Designing an antibody Fv against a TerB family protein

The target is a TerB family tellurite resistance protein from Alistipes indistinctus: MLKLFTKSTRNQNSEVDQFYSQFSEEQKAAIICNLFVMMAADGNLHGNEKNLLNSICDSFSMPLEDIAVTKLARKGAEYASTILNDMELSQKEWYIMLLYSMIYADGHADEEEIDLLIHLAEQIGVSQEQCAKIIEKSISIMNQFIK

The starting binder is an antibody Fv with these chains: VH: DVQLQESGPSLVKPSQTLSLTCSVTGDSVTRNAWSWIRKFPGNRLEYMGYVDDEGDTFYNPSLKSRISITRDTSKNQYYLDLNSVTTEDTATYYCANDPGSYWGQGTLVTVSA VL: DIVLTQSPATLSVTPGNSVSLSCRASQSIYAYLHWYQQKSHESPRLLIKYAFDLESGIPSRFRGRGRGTRFRLSINSVETEDFGMYFCQQVASDLQTFGGGTKLEIK

Structure prediction before any mutation:
Amino acid sequence: MLKLFTKSTRNQNSEVDQFYSQFSEEQKAAIICNLFVMMAADGNLHGNEKNLLNSICDSFSMPLEDIAVTKLARKGAEYASTILNDMELSQKEWYIMLLYSMIYADGHADEEEIDLLIHLAEQIGVSQEQCAKIIEKSISIMNQFIK
Amino acid sequence: DVQLQESGPSLVKPSQTLSLTCSVTGDSVTRNAWSWIRKFPGNRLEYMGYVDDEGDTFYNPSLKSRISITRDTSKNQYYLDLNSVTTEDTATYYCANDPGSYWGQGTLVTVSA
Amino acid sequence: DIVLTQSPATLSVTPGNSVSLSCRASQSIYAYLHWYQQKSHESPRLLIKYAFDLESGIPSRFRGRGRGTRFRLSINSVETEDFGMYFCQQVASDLQTFGGGTKLEIK
Repeated sequence: MLKLFTKSTRNQNSEVDQFYSQFSEEQKAAIICNLFVMMAADGNLHGNEKNLLNSICDSFSMPLEDIAVTKLARKGAEYASTILNDMELSQKEWYIMLLYSMIYADGHADEEEIDLLIHLAEQIGVSQEQCAKIIEKSISIMNQFIK
Repeated sequence: DVQLQESGPSLVKPSQTLSLTCSVTGDSVTRNAWSWIRKFPGNRLEYMGYVDDEGDTFYNPSLKSRISITRDTSKNQYYLDLNSVTTEDTATYYCANDPGSYWGQGTLVTVSA
Repeated sequence: DIVLTQSPATLSVTPGNSVSLSCRASQSIYAYLHWYQQKSHESPRLLIKYAFDLESGIPSRFRGRGRGTRFRLSINSVETEDFGMYFCQQVASDLQTFGGGTKLEIK
């Protein structure tokens, strides 16, 4: 899961680095802000959730304490989503997969977490039906990494 | 490595303007949001406001007609001006970064005739 | 304004015992809550940021928990240097607010 979203200790290729460089600084901050909101919605805080957040922060070279992130935190997740609405479709799909991976980090997703995910997806122009298809794609990809 | 230090008068007369300086080393005032917080007698903390990385400000609504927060990027300092003070403004004043990892040592300002 | 209510106001403890301090927000602040310790004549010292993230240099006996409106700071095996005031701060809005504090004192 983490390898799909982050640079590992063995960075896989320059294509991953180029993909991350295509986000604007405001988009990176908004992604981190809403990833933190999703993590905070979970009923249990697990090390896997924190590791995912830290890995994204590292990949963006933007810590949670960055001024861009803290400014958005004060405006809330709905405002942060207005910044993300301009992303390309592939970036939106990646973002939704990332939010779902935060939910799935403990192997269990509750209804409140799924409702929040659907809400955040709709704020960036991704319908509940499209969101469900993206989640199904995420599960398929994760099953390919079964060892 | 980041350090903040408040400076300014320790005694101010009622109706005057309280003016404080925060000197920042180890970071730039253009790279963060910088806050003023005060602690009243009796251990009550009040957030006064901030100046952000772009120079935009936020002021606590309870102070908005009296407060001004400014910065000087060439000196790497930011400032608090609180107008028309009363004895109720007697407090220890702190400067701090956002998210509060670094605080100044605090300066007690007494408002007294 | 987001109101933070800390309880108890005073907590007496024998060194070696564990304690838990409460902070309640008047509305959800997700996990945008910091915990500070302040001893007499000192500046506030950040202990926990974002509800659960231990600040560098803070002993692991300190732990933060909670989300939404209910938060706790735990101190396992309280040491003599731990006595003092503890404040929570919400950072979920431009108008940041603090709790009224909990005094941790020796029993």

Residues are numbered sequentially along each chain, not by an antibody convention. Nothing here is measured in a laboratory, and all structures and outcomes are computed.

The site is mostly helical. At the start, light-chain Y30, A31, Y32 and Y50 cover a hydrophobic patch formed by target F36, V37, L64 and A73. Charged pairs lie around it. Heavy-chain D52, D53 and E54 meet target K71, heavy-chain D98 meets target R74, and light-chain K49 and D53 meet target E65 and K50, respectively. Each round starts from the best design so far and is compared with it.

What happens when light-chain Y30N and Y32E replace tyrosines that rest on target V37 and on target F36 and A73, respectively? The design ranks far worse, and the starting sequence stays. No reliable bound structure emerges, so there are no new contacts to inspect. Losing aromatic surface and bringing a charge to a hydrophobic patch is a plausible cause, though the substitutions cannot be judged separately.

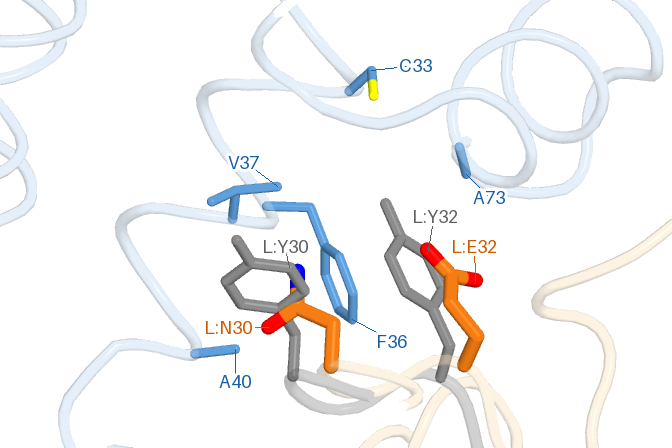
Light-chain Y30N and Y32E near target F36, V37 and A73, with old side chains in gray, new ones in orange and target residues in blue. Dashes in these pictures mark polar contacts in a single prediction; the text counts only contacts that most of the models share.

What about light-chain Y32W alone, replacing the tyrosine that lies against target F36 and A73? Predicted affinity is higher, and this becomes the best design so far. The tryptophan keeps those contacts and also reaches target L64. Its larger ring system probably covers the hydrophobic patch more fully.

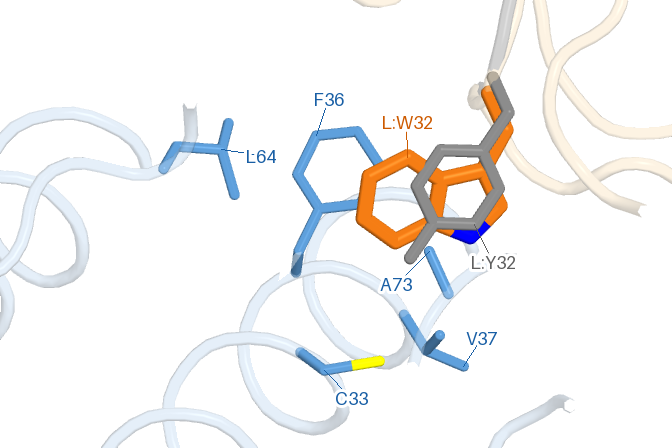
Light-chain Y32W beside target F36, L64 and A73.

Light-chain Y50 sits against target F36, L64 and E65, while light-chain V91 only grazes target R74. How do Y50I and V91I fare together? The pair is computed to be strongly unfavorable and is dropped. The binder can no longer be placed on the target with confidence. Isoleucine may be a poor substitute for the broad, flat tyrosine ring, but the extra bulk at position 91 could also contribute.

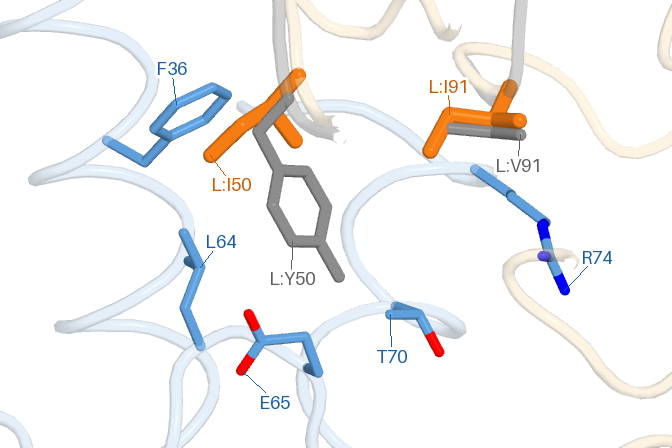
Light-chain Y50I and V91I with target F36, L64, E65 and R74.

What if light-chain Y50K replaces that same tyrosine, while light-chain A92D replaces an alanine at the fringe of target A73 and R74? Predicted affinity is much lower, so neither is kept. The lysine still touches target F36 and L64 and forms a salt bridge with target E65, but light-chain K49 loses its own bridge to that glutamate. The design seems to give up an aromatic ring merely to exchange one charge pair for another. The aspartate, which makes only marginal contact, may add a cost.

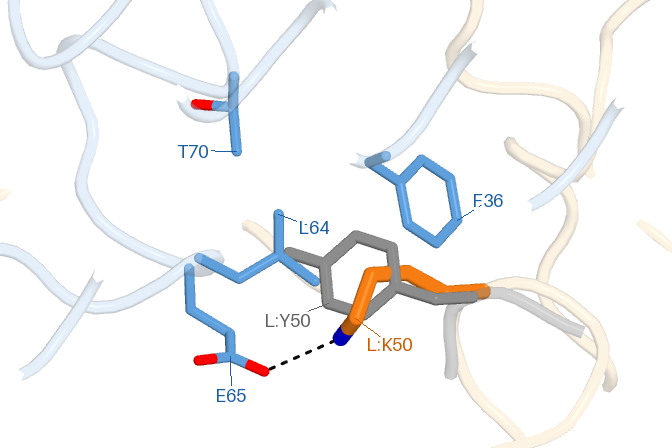
Light-chain Y50K beside target F36, L64 and E65.

Heavy-chain A33 brushes target I67, and light-chain D94 brushes target R74. What comes of heavy-chain A33V with light-chain D94Y? The result ranks worse and is set aside. The valine now packs against target I67 and the tyrosine against target K75, so the added contacts do not explain the loss. One possibility is that removing a negative charge near target R74 and K75 costs more than the packing returns.

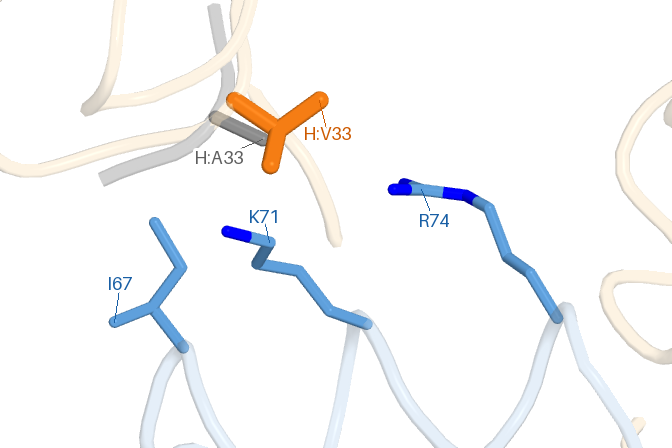
Heavy-chain A33V near target I67, K71 and R74.

How does light-chain S93K affect a design in which the serine hardly reaches target R74? Predicted affinity is about the same, and the serine stays. The lysine is just as peripheral, although light-chain V91 gains a backbone hydrogen bond with target R74. This side chain probably has little part in the interface.

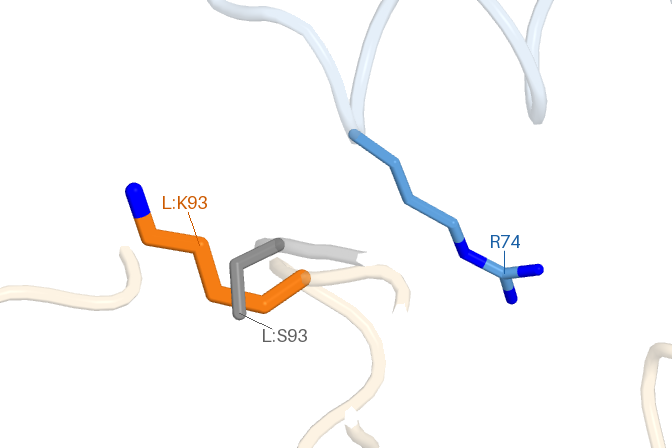
Light-chain S93K near target R74.

What follows from light-chain Y30P and D53K, where the tyrosine leans on target V37 and the aspartate pairs with target K50? The ranking is essentially unchanged, and the pair is not carried forward. Proline still contacts target V37, and the lysine bridges to target E65 instead. Several contacts shift elsewhere, including a new salt bridge from light-chain D94 to target R74. Both positions may be tolerant, or a gain at one may cancel a loss at the other.

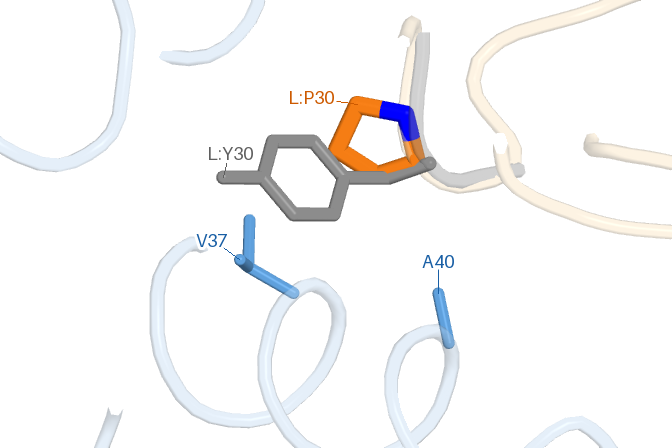
Light-chain Y30P beside target V37 and A40.

Heavy-chain P99 rests on target E65, and light-chain A92 skims target A73 and R74. How does heavy-chain P99K with light-chain A92D compare? It is computed to be unfavorable, leaving the best design so far unchanged. The lysine lies against target E65 without forming a salt bridge, and the aspartate remains at the edge of contact. Charges that lose some surrounding water without finding a partner can be costly, which could apply to either substitution.

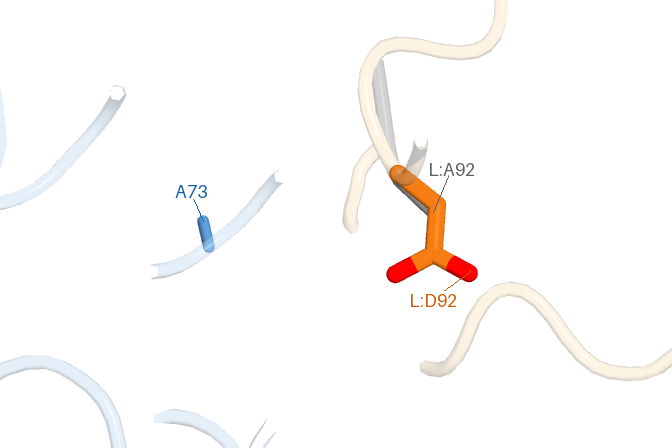
Light-chain A92D near target A73.

What does light-chain F52L do, given that the phenylalanine packs against target L45? The design ranks about the same, so the phenylalanine is retained. Leucine makes the same contact, suggesting that target L45 can be met by a hydrophobic side chain with or without a ring.

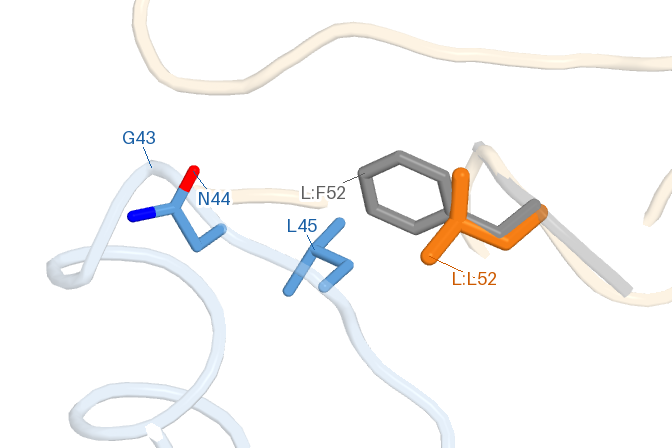
Light-chain F52L beside target G43, N44 and L45.

What if heavy-chain P99N replaces the proline on target E65, and light-chain A92N replaces the alanine just within reach of target A73 and R74? Predicted affinity is higher, and both substitutions join the best design so far. Light-chain N92 hydrogen bonds to the backbone of target A73, while heavy-chain N99 has little contact with target E65. Heavy-chain Y50 also settles against target R74, and heavy-chain D98 gains a hydrogen bond to target T70. Asparagine can donate a hydrogen bond to a backbone carbonyl, which the aspartate tried at position 92 cannot. That may explain the gain, but neither substitution is tested alone.

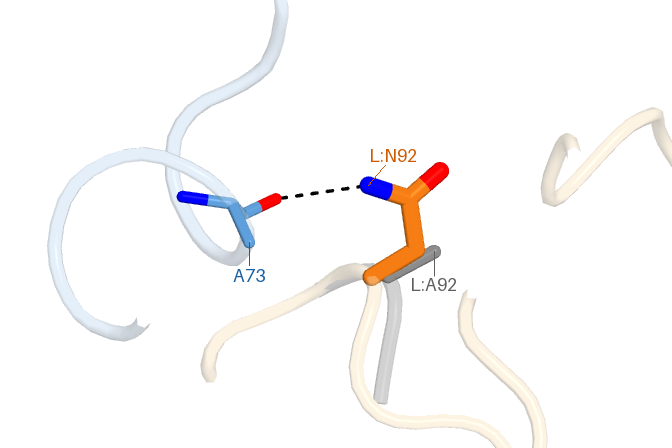
Light-chain A92N near target A73.

Light-chain W32 now contacts target C33, F36, L64 and A73. What is the effect of W32E? The design ranks far worse, and the tryptophan stays. No dependable binding arrangement is found. Glutamate presumably leaves much of the patch uncovered and places a charge against nonpolar surface. This also suggests that glutamate here could account for the first round's result.

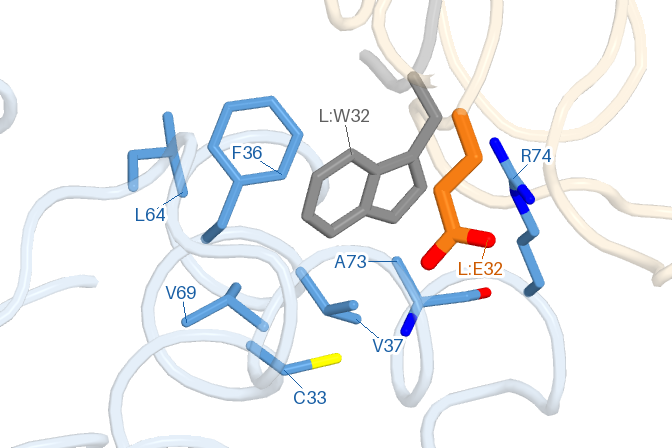
Light-chain W32E among target C33, F36, L64 and A73.

And what of light-chain W32F, starting from those same tryptophan contacts? Predicted affinity is lower, so the substitution is discarded. Phenylalanine touches target F36, V37 and A73 but misses C33 and L64, and light-chain K49 loses its salt bridge with target E65. With tyrosine and phenylalanine both ranking below tryptophan, ring size appears to matter as well as hydrophobic character.

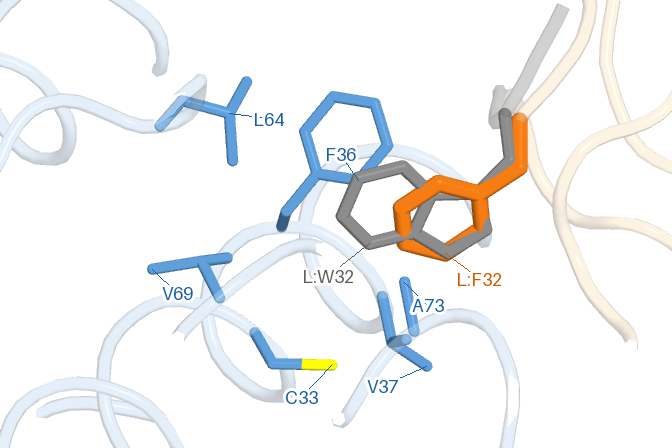
Light-chain W32F among target F36, V37, L64 and A73.

Heavy-chain S35 has no consistent contact with the target, while light-chain F52 lies on target M39 and L45. How do heavy-chain S35N and light-chain F52I fare? Together they are computed to be favorable, and both are carried forward. The isoleucine keeps target L45 and exchanges M39 for H46, and light-chain D94 gains packing against target K75. The branched side chain may suit this target loop better than phenylalanine or leucine. Heavy-chain N35 still makes no lasting target contact, but it could help indirectly, so the credit belongs to the pair.

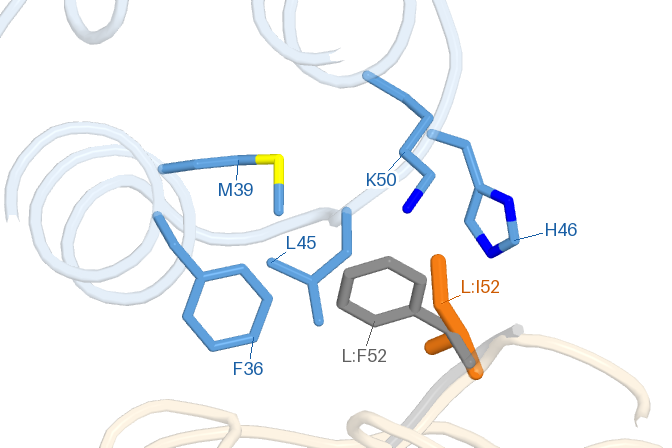
Light-chain F52I beside target M39, L45 and H46.

Light-chain I52 touches target L45 and H46. Light-chain D94 now forms salt bridges with target R74 and K75, packs against K75 and shares a backbone hydrogen bond with R74. What happens with I52F and D94Y together? Predicted affinity is much lower, and neither is adopted. Phenylalanine returns to target M39 and L45, and the tyrosine keeps only the packing against target K75. Light-chain W32 loses target C33, although light-chain R67 gains contact with target A40, A41 and D42. Lost charge pairing is a likely contributor, consistent with the earlier round containing D94Y, but its effect cannot be separated from the reversal at position 52.

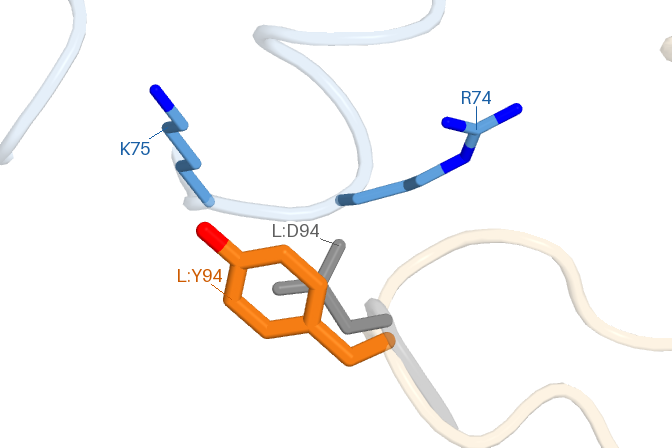
Light-chain D94Y beside target R74 and K75.

The overall best design carries heavy-chain S35N and P99N with light-chain Y32W, F52I and A92N. It ranks far better than the start, and its interface is predicted with confidence.

Its sequence is: VH: DVQLQESGPSLVKPSQTLSLTCSVTGDSVTRNAWNWIRKFPGNRLEYMGYVDDEGDTFYNPSLKSRISITRDTSKNQYYLDLNSVTTEDTATYYCANDNGSYWGQGTLVTVSA VL: DIVLTQSPATLSVTPGNSVSLSCRASQSIYAWLHWYQQKSHESPRLLIKYAIDLESGIPSRFRGRGRGTRFRLSINSVETEDFGMYFCQQVNSDLQTFGGGTKLEIK

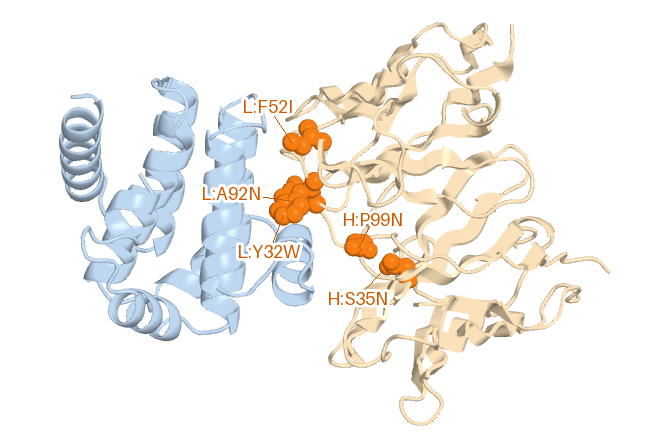
The whole final complex, with the target in pale blue, the binder in pale orange and side chains that differ from the start as orange spheres.

Against this target, the predictions favor broad aromatic cover of the patch around target F36. Light-chain W32 has the clearest support, and light-chain Y50 shares the patch with it. Nearby, a hydrophobic side chain at light-chain position 52 meets target L45, and a neutral amide at light-chain position 92 bonds to the backbone of target A73. Isoleucine and asparagine are the preferred choices there, though each is supported only in combination with another substitution.

Around that core, the favored design matches the target's charges. Acidic heavy-chain residues 52 to 54 face target K71, heavy-chain D98 faces target R74, and light-chain D94 faces target R74 and K75, while light-chain K49 pairs with target E65. Light-chain positions 30, 53 and 93 seem more permissive. The predictions argue against an acid or a smaller ring at light-chain position 32. On the less direct evidence of paired substitutions, they also discourage removing the ring of light-chain Y50, placing aspartate at light-chain position 92, or trading the charge of light-chain D94 for bulk.